The target was the endolytic peptidoglycan transglycosylase RlpA from Zhongshania, or possibly one domain of it: MIEEPPVVVESGLASYYGDRHHNQKTASGERYRHELKTAAHRTLPLGSYVKVTNQKTGRSVLVRINDRGPFARGRIIDLSKSAFAEIGNTASGLLHVDVQVIE

The starting design was an 86-residue minibinder: GLEELFSLLAKAKSVEEFEEIADQIIEGGFDREELKRLLEQNEPKIIKRMVKLAEQAEDPEKANEAFKEYMAKIYTLIGDYYLKNQ

Predicted starting complex, target first:
């Protein structure tokens, strides 16, 4: 392995942004868009990249942290709708995920 | 002052009280550098309070969405450091 090893694995629930967030500014100043692979996290630096893995299926998506939240016990990350859909079914509302900081 | 408002935010007893105090911070026309400094100093406590208040709220999901909006508004007042530095 040439790259730095993943340092942090955090496990919990992931959800995704609802329609009310469409085109609203995120904490980074960037506007939320469903098609971008982005996410909210309470404490990771804005601009961080993380790999989010669905615990049930092993499917993963890479997202950039551009927002703060969620503010709910047990939910550790809110994914853009496209990012969530890449690793799970949006009809489920929630996924059990592992979050691994890449950069 | 702004220091008192951040202290009150960290002690808010309801979502409604939090929102009222947050609105005063947002609408108060405070100095951007003071906002940045005090947010950085107080953010961990404020985040912890938000999680607790949302858990206790009649509609936890509505509270979570409101708190996201308040965080985005406060960061907007401080400036788009992420975008400007990229």
């Amino acid at each position: 392995m040439i790259e730095e090893p993943p340092v942090v694995v955090e496990s919990g629930l992931a959800s995704y942004y609802g329609d009310r967030h469409h085109n609203q500014k995120t904490a980074s100043g960037e506007r939320y868009r469903h098609e971008l692979k982005t996410a909210a996290h309470r404490t990771l630096p804005l601009g961080s990249y993380v790999k989010v893995t669905n615990q049930k299926t092993g499917r993963s998506v890479l997202v950039r942290i551009n927002d703060r939240g969620p503010f709910a016990r047990g939910r550790i990350i809110d994914l853009s709708k496209s990012a969530f859909a890449e690793i799970g079914n949006t009809a489920s509302g929630l996924l059990h995920v592992d979050v691994q900081v890449i950069e | 002052g702004l220091e008192e408002l951040f202290s009150l935010l960290a002690k808010a007893k309801s979502v409604e009280e939090f929102e009222e105090i947050a609105d005063q911070i947002i609408e108060g026309g405070f100095d951007r550098e003071e906002l940045k400094r005090l947010l950085e100093q107080n953010e961990p406590k404020i985040i912890k309070r938000m999680v607790k208040l949302a858990e206790q709220a009649e509609d936890p999901e509505k509270a979570n969405e409101a708190f996201k909006e308040y965080m985005a508004k406060i960061y907007t007042l401080i400036g788009d450091y992420y975008l400007k530095n990229q």

The site centred on a target loop bearing Phe71, with Arg20, His21, Arg42, Arg73, Arg75 and Asp78 around it. The binder faced it with its third and fourth helices. All structures and all shifts in binding came from computation, not experiment.

Changing lysine 68 to serine, in the binder's fourth helix, was predicted to diminish binding. The lysine had lain against the target's Tyr17, His21 and Phe71 and formed a salt bridge with Asp78. Serine offers neither that reach nor that charge, which may be why no reliable complex emerged.

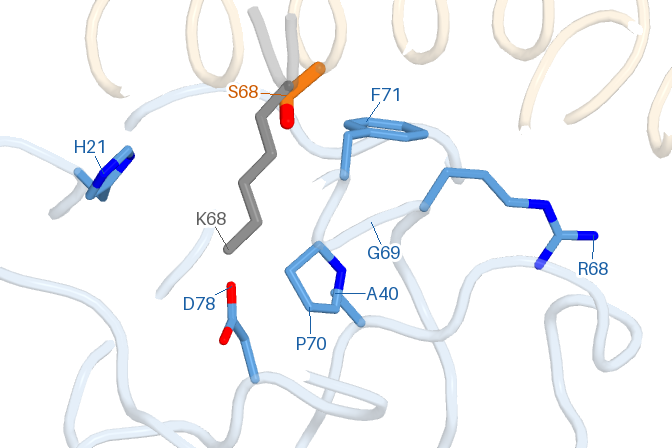
Lysine 68 to serine near the target's His21, Phe71 and Asp78, with the old side chain gray, the new one orange and target residues blue. These views use one predicted model apiece and draw its polar contacts as dashes; the discussion ignores those that don't recur across predictions.

With phenylalanine 67 changed to valine, the starting design was less likely to bind, by the model. The ring had rested on the target's Phe71, which the smaller valine probably covered poorly. The variant's placement was uncertain.

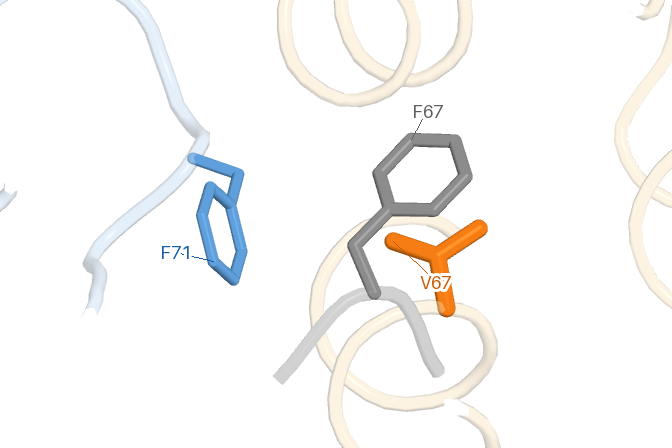
Phenylalanine 67 to valine beside the target's Phe71.

Asparagine 64 to leucine was also predicted to diminish binding. The asparagine had touched the target's Phe71 and hydrogen bonded to its backbone. A leucine side chain cannot make that bond, a plausible reason the model settled on no clear arrangement.

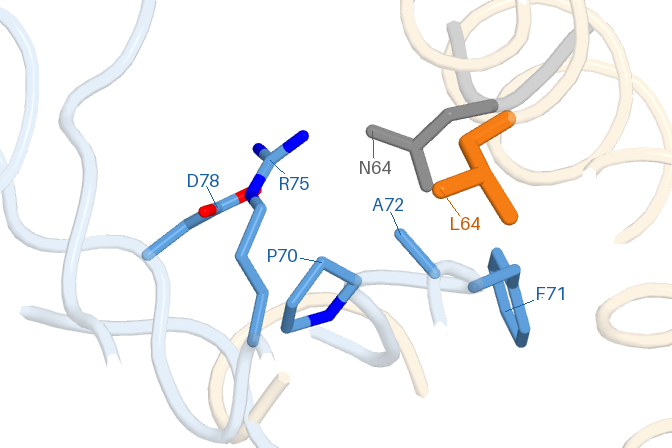
Asparagine 64 to leucine, laid onto the earlier pose, near the target's Phe71 and Ala72.

In the third helix, glutamate 55 to leucine made the design less likely to bind, by the model. The glutamate had paired with the target's Arg73. Leucine left no counter-charge there, and the complex could not be modelled dependably.

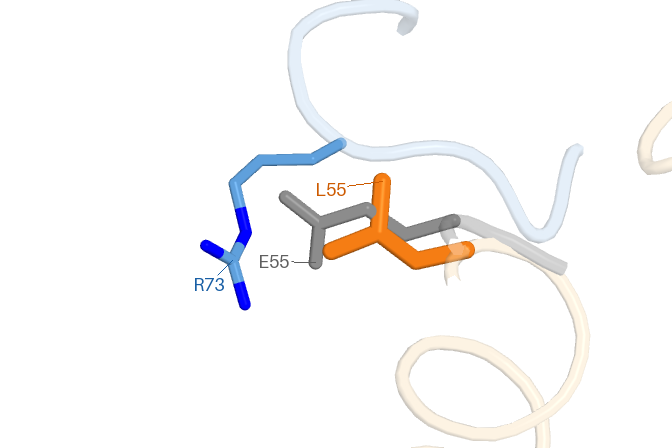
Glutamate 55 to leucine beside the target's Arg73.

Isoleucine 47 to leucine was predicted to diminish binding, again leaving the placement in doubt. The isoleucine had sat against the target's Arg42 and Phe71. Since the two side chains are isomers, branching may have mattered, though the contacts did not explain it.

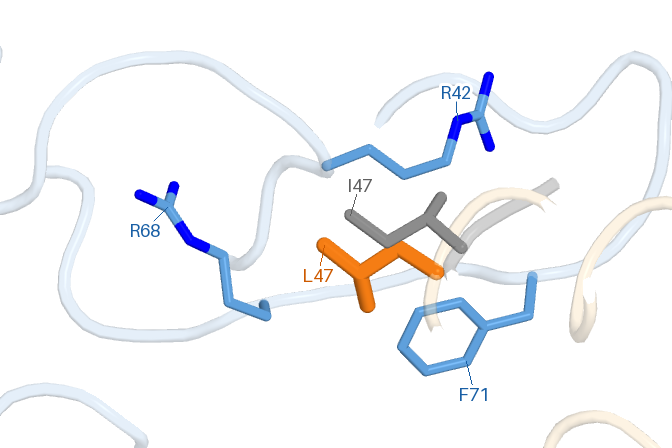
Isoleucine 47 to leucine near the target's Arg42, Arg68 and Phe71.

A design combining phenylalanine 67 to valine with tyrosine 75 to aspartate was less likely to bind, by the model. The rings had touched the target's Phe71 and Ala27 respectively, and without them no trustworthy complex appeared. Valine had already fared poorly alone, so the aspartate's share was unknown.

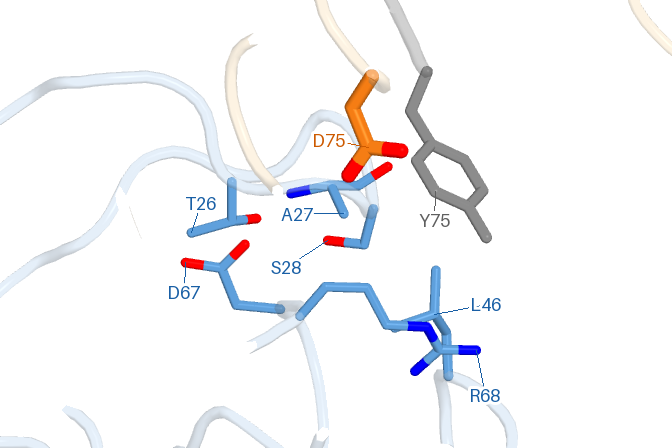
Tyrosine 75 to aspartate, laid onto the earlier pose, near the target's Thr26, Ala27 and Arg68.

Alanine 54 to valine, in the third helix, was predicted to boost binding greatly. Alanine had only grazed the target's Phe71, whereas valine pressed against both Phe71 and Ala72, its extra methyl groups probably filling a gap. The binder's Tyr75 also reached the target's Lys25, while Asn64 stopped packing against Phe71. This became the best design so far and the basis for further changes.

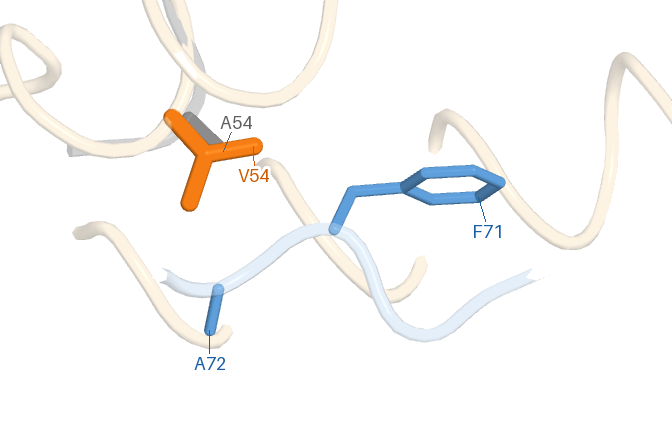
Alanine 54 to valine beside the target's Phe71 and Ala72.

Glutamate 65 to aspartate, in the fourth helix, left predicted binding about level. The shorter acid kept the salt bridge to the target's Arg20 and the hydrogen bond to His21. The binder shifted, its Met71 gaining contact with the target's Arg68 while its Lys68 left His21 and Phe71. Such trades may have cancelled out, and the change was not kept.

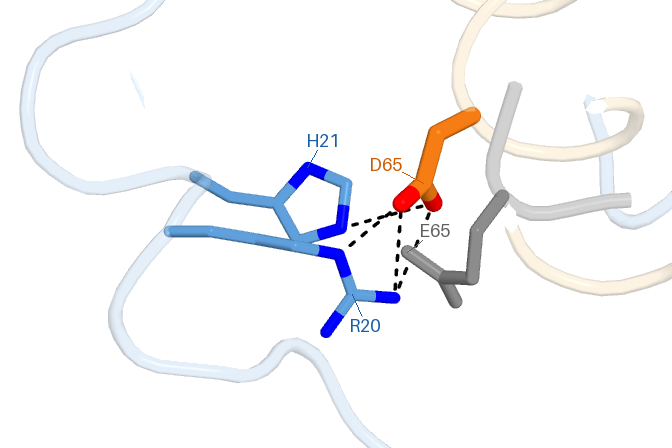
Glutamate 65 to aspartate beside the target's Arg20 and His21.

Together, methionine 50 to glycine, valine 51 to methionine and phenylalanine 67 to isoleucine were predicted to diminish binding. Ile67 still met the target's Phe71, and Met51 kept that contact while trading Arg73 for Arg42. Gly50, however, scarcely reached the ring that methionine had covered. That loss was a possible cause, but the three changes could not be separated.

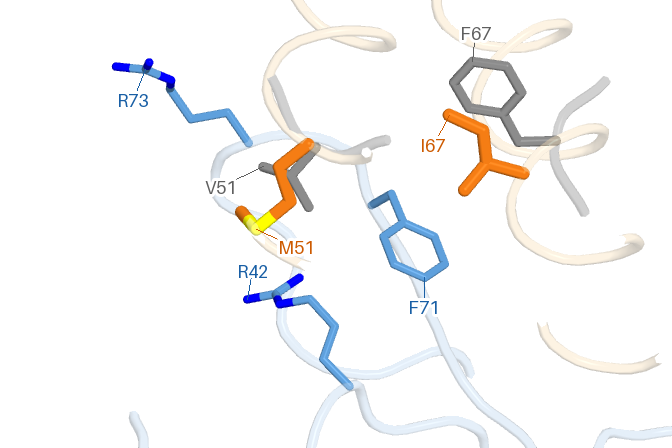
Valine 51 to methionine and phenylalanine 67 to isoleucine near the target's Arg42, Phe71 and Arg73.

Pairing methionine 50 to glycine with glutamate 65 to aspartate made the design far less likely to bind, by the model, and gave no credible complex. Aspartate alone had been neutral, so suspicion fell on glycine, which removes a side chain from the target's Phe71 and tends to destabilize helices.

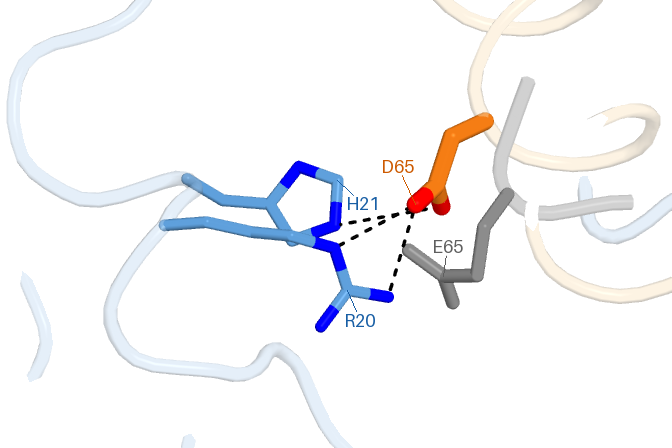
Glutamate 65 to aspartate near the target's Arg20 and His21.

Phenylalanine 67 to tyrosine was predicted to diminish binding sharply. The new ring lay against the target's Phe71 just as the old one had, so the contacts offered no explanation. Perhaps the added hydroxyl was poorly accommodated in a snug, nonpolar spot.

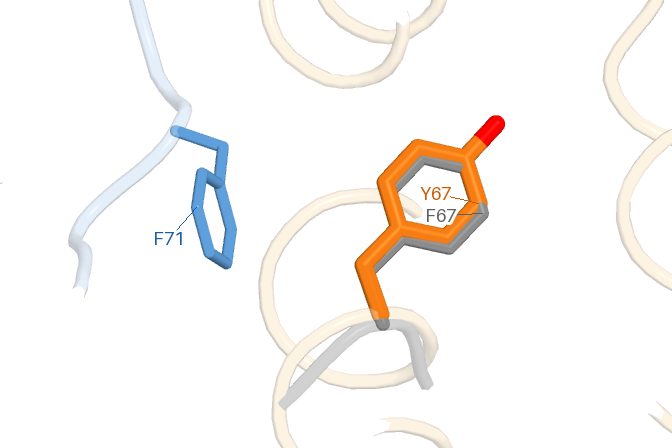
Phenylalanine 67 to tyrosine beside the target's Phe71.

A design with isoleucine 47 to methionine, tyrosine 75 to histidine and tyrosine 81 to glutamate was much less likely to bind, by the model. Ile47 had contacted the target's Arg42, Arg68 and Phe71, and Tyr75 its Lys25, Thr26 and Ala27, while Tyr81, in a loop, had no lasting partner. The variant could not be placed reliably, and no single change could be blamed.

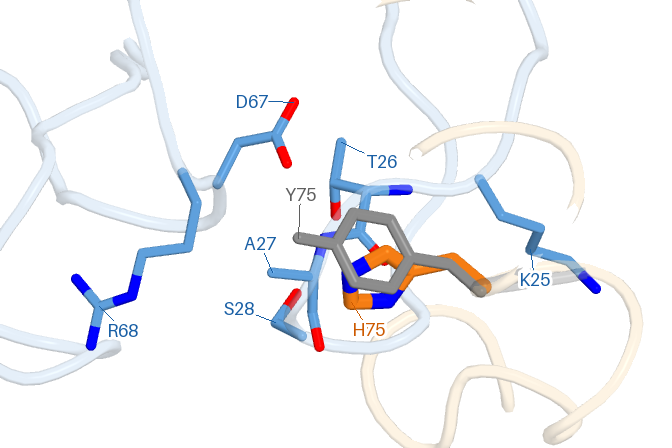
Tyrosine 75 to histidine, laid onto the earlier pose, near the target's Lys25, Thr26 and Ala27.

Glutamate 61 to threonine, in the fourth helix, was predicted to diminish binding greatly. The glutamate had formed a salt bridge with the target's Arg75, and the short, neutral threonine made no persistent contact. That ion pair therefore seemed important.

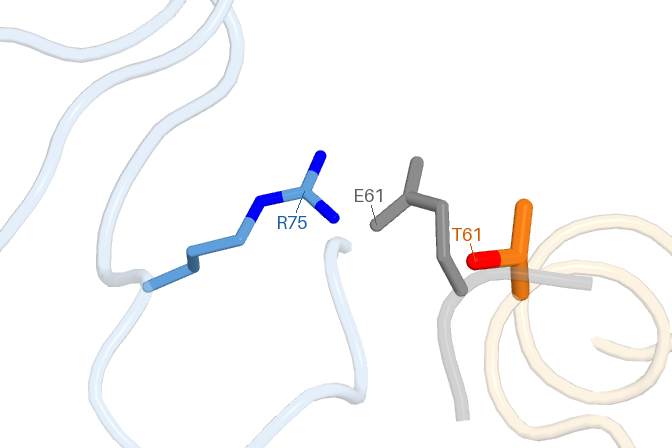
Glutamate 61 to threonine near the target's Arg75.

Threonine 76 to asparagine, together with aspartate 80 to alanine, was predicted to boost binding. Threonine, in the fourth helix, had only brushed the target's Lys25. As the binder shifted, asparagine hydrogen bonded to the backbone of the target's Thr26 and Gly29. Position 80, in a loop, gave up its salt bridge to Lys25. The new bonds may have outweighed that loss, though neither change was tried alone. Both passed into the best design so far.

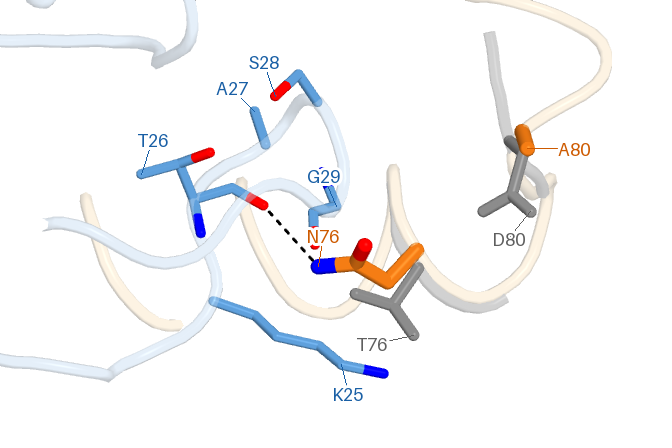
Threonine 76 to asparagine and aspartate 80 to alanine, with the old binder laid onto the new pose, near the target's Lys25, Thr26 and Gly29.

With glutamate 65 to aspartate, lysine 68 to proline and glutamine 86 to leucine, the design was less likely to bind, by the model. Pro68 still touched the target's Phe71 but lost Tyr17 and the salt bridge to Asp78. Asp65 held the target's Arg20 but not His21, and the binder's terminal residue 86 stayed free. Proline, which also disrupts helices, was the likeliest cause.

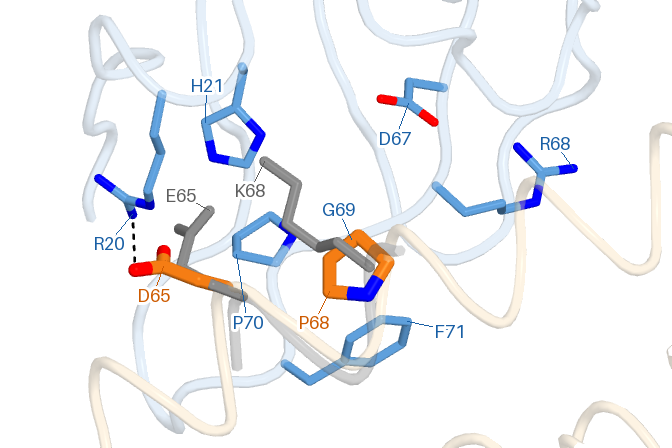
Lysine 68 to proline and glutamate 65 to aspartate near the target's Arg20, His21 and Phe71.

Valine 51 to methionine, glutamate 65 to aspartate and alanine 80 to histidine were jointly predicted to boost binding. The longer Met51 stayed on the target's Phe71 and exchanged Arg73 for Arg42. Asp65 preserved the bonds to the target's Arg20 and His21 and added packing against His21. His80, like alanine, found no regular partner. Better packing may have helped, but credit belonged to the set, which was carried forward as the best design so far.

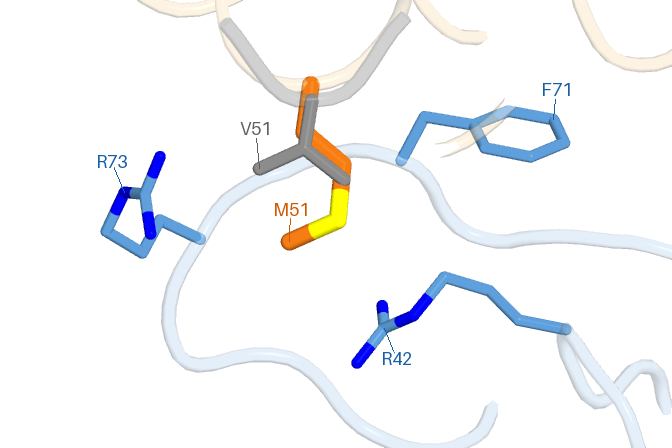
Valine 51 to methionine near the target's Arg42, Phe71 and Arg73.

Methionine 50 to glycine with leucine 83 to phenylalanine left the design far less likely to bind, by the model. Position 50 lost the target's Phe71, and the binder's Val54 lost Ala72. In the binder's tail, leucine had skimmed the target's Leu46 and Gly47, whereas phenylalanine held nothing. Thinner packing around Phe71 may have been responsible.

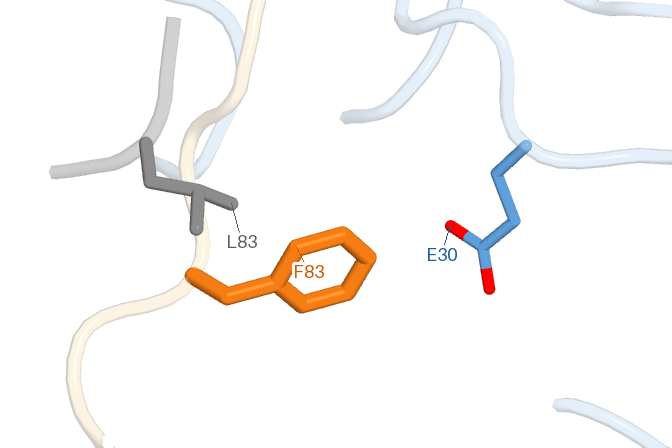
Leucine 83 to phenylalanine, with the old binder laid onto the new pose, near the target's Glu30.

Methionine 50 to glycine with glutamate 69 to leucine was predicted to diminish binding steeply. In the fourth helix, glutamate had hardly met the target's Gln24, while leucine lay against both His21 and Gln24. Yet Gly50 barely reached Phe71, and the added contacts apparently did not compensate. Every design with Gly50 had fared worse, although it was never tried alone.

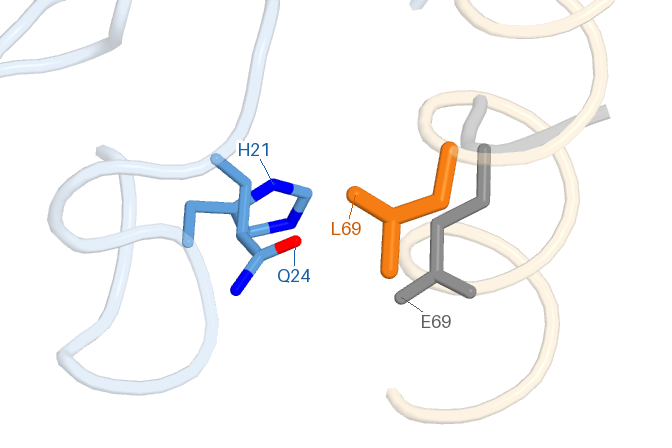
Glutamate 69 to leucine beside the target's His21 and Gln24.

The best design overall carried Met51, Val54, Asp65, Asn76 and His80. By the model it was far more likely to bind than the start, with a confidently predicted interface: GLEELFSLLAKAKSVEEFEEIADQIIEGGFDREELKRLLEQNEPKIIKRMMKLVEQAEDPEKANDAFKEYMAKIYNLIGHYYLKNQ

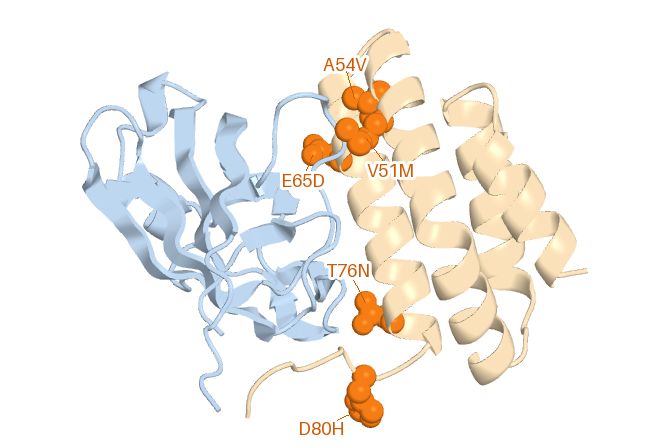
The whole final complex, with the target pale blue, the binder pale orange and side chains that differ from the start as orange spheres.

Above all, the predictions favored a close nonpolar enclosure for the target's Phe71, built from the binder's Ile47, Met50, Met51, Val54, Phe67 and Met71. Shape counted: valine outdid alanine at 54, isoleucine outdid leucine at 47, and phenylalanine outdid both valine and tyrosine at 67.

Around this core, they favored complementary charges: binder glutamates at 55 and 61 for the target's Arg73 and Arg75, either acid at 65 for Arg20 and His21, and lysine at 68 for Asp78. The binder's Asn64 bonded to the target's backbone at Phe71, and its Asn76 at Thr26 and Gly29, with Tyr75 resting on Ala27, Leu46 and Arg68. The predictions weighed against removing the charges at 55, 61 or 68, replacing the amide at 64 with leucine and, on evidence from combined changes, putting glycine at 50 or proline at 68.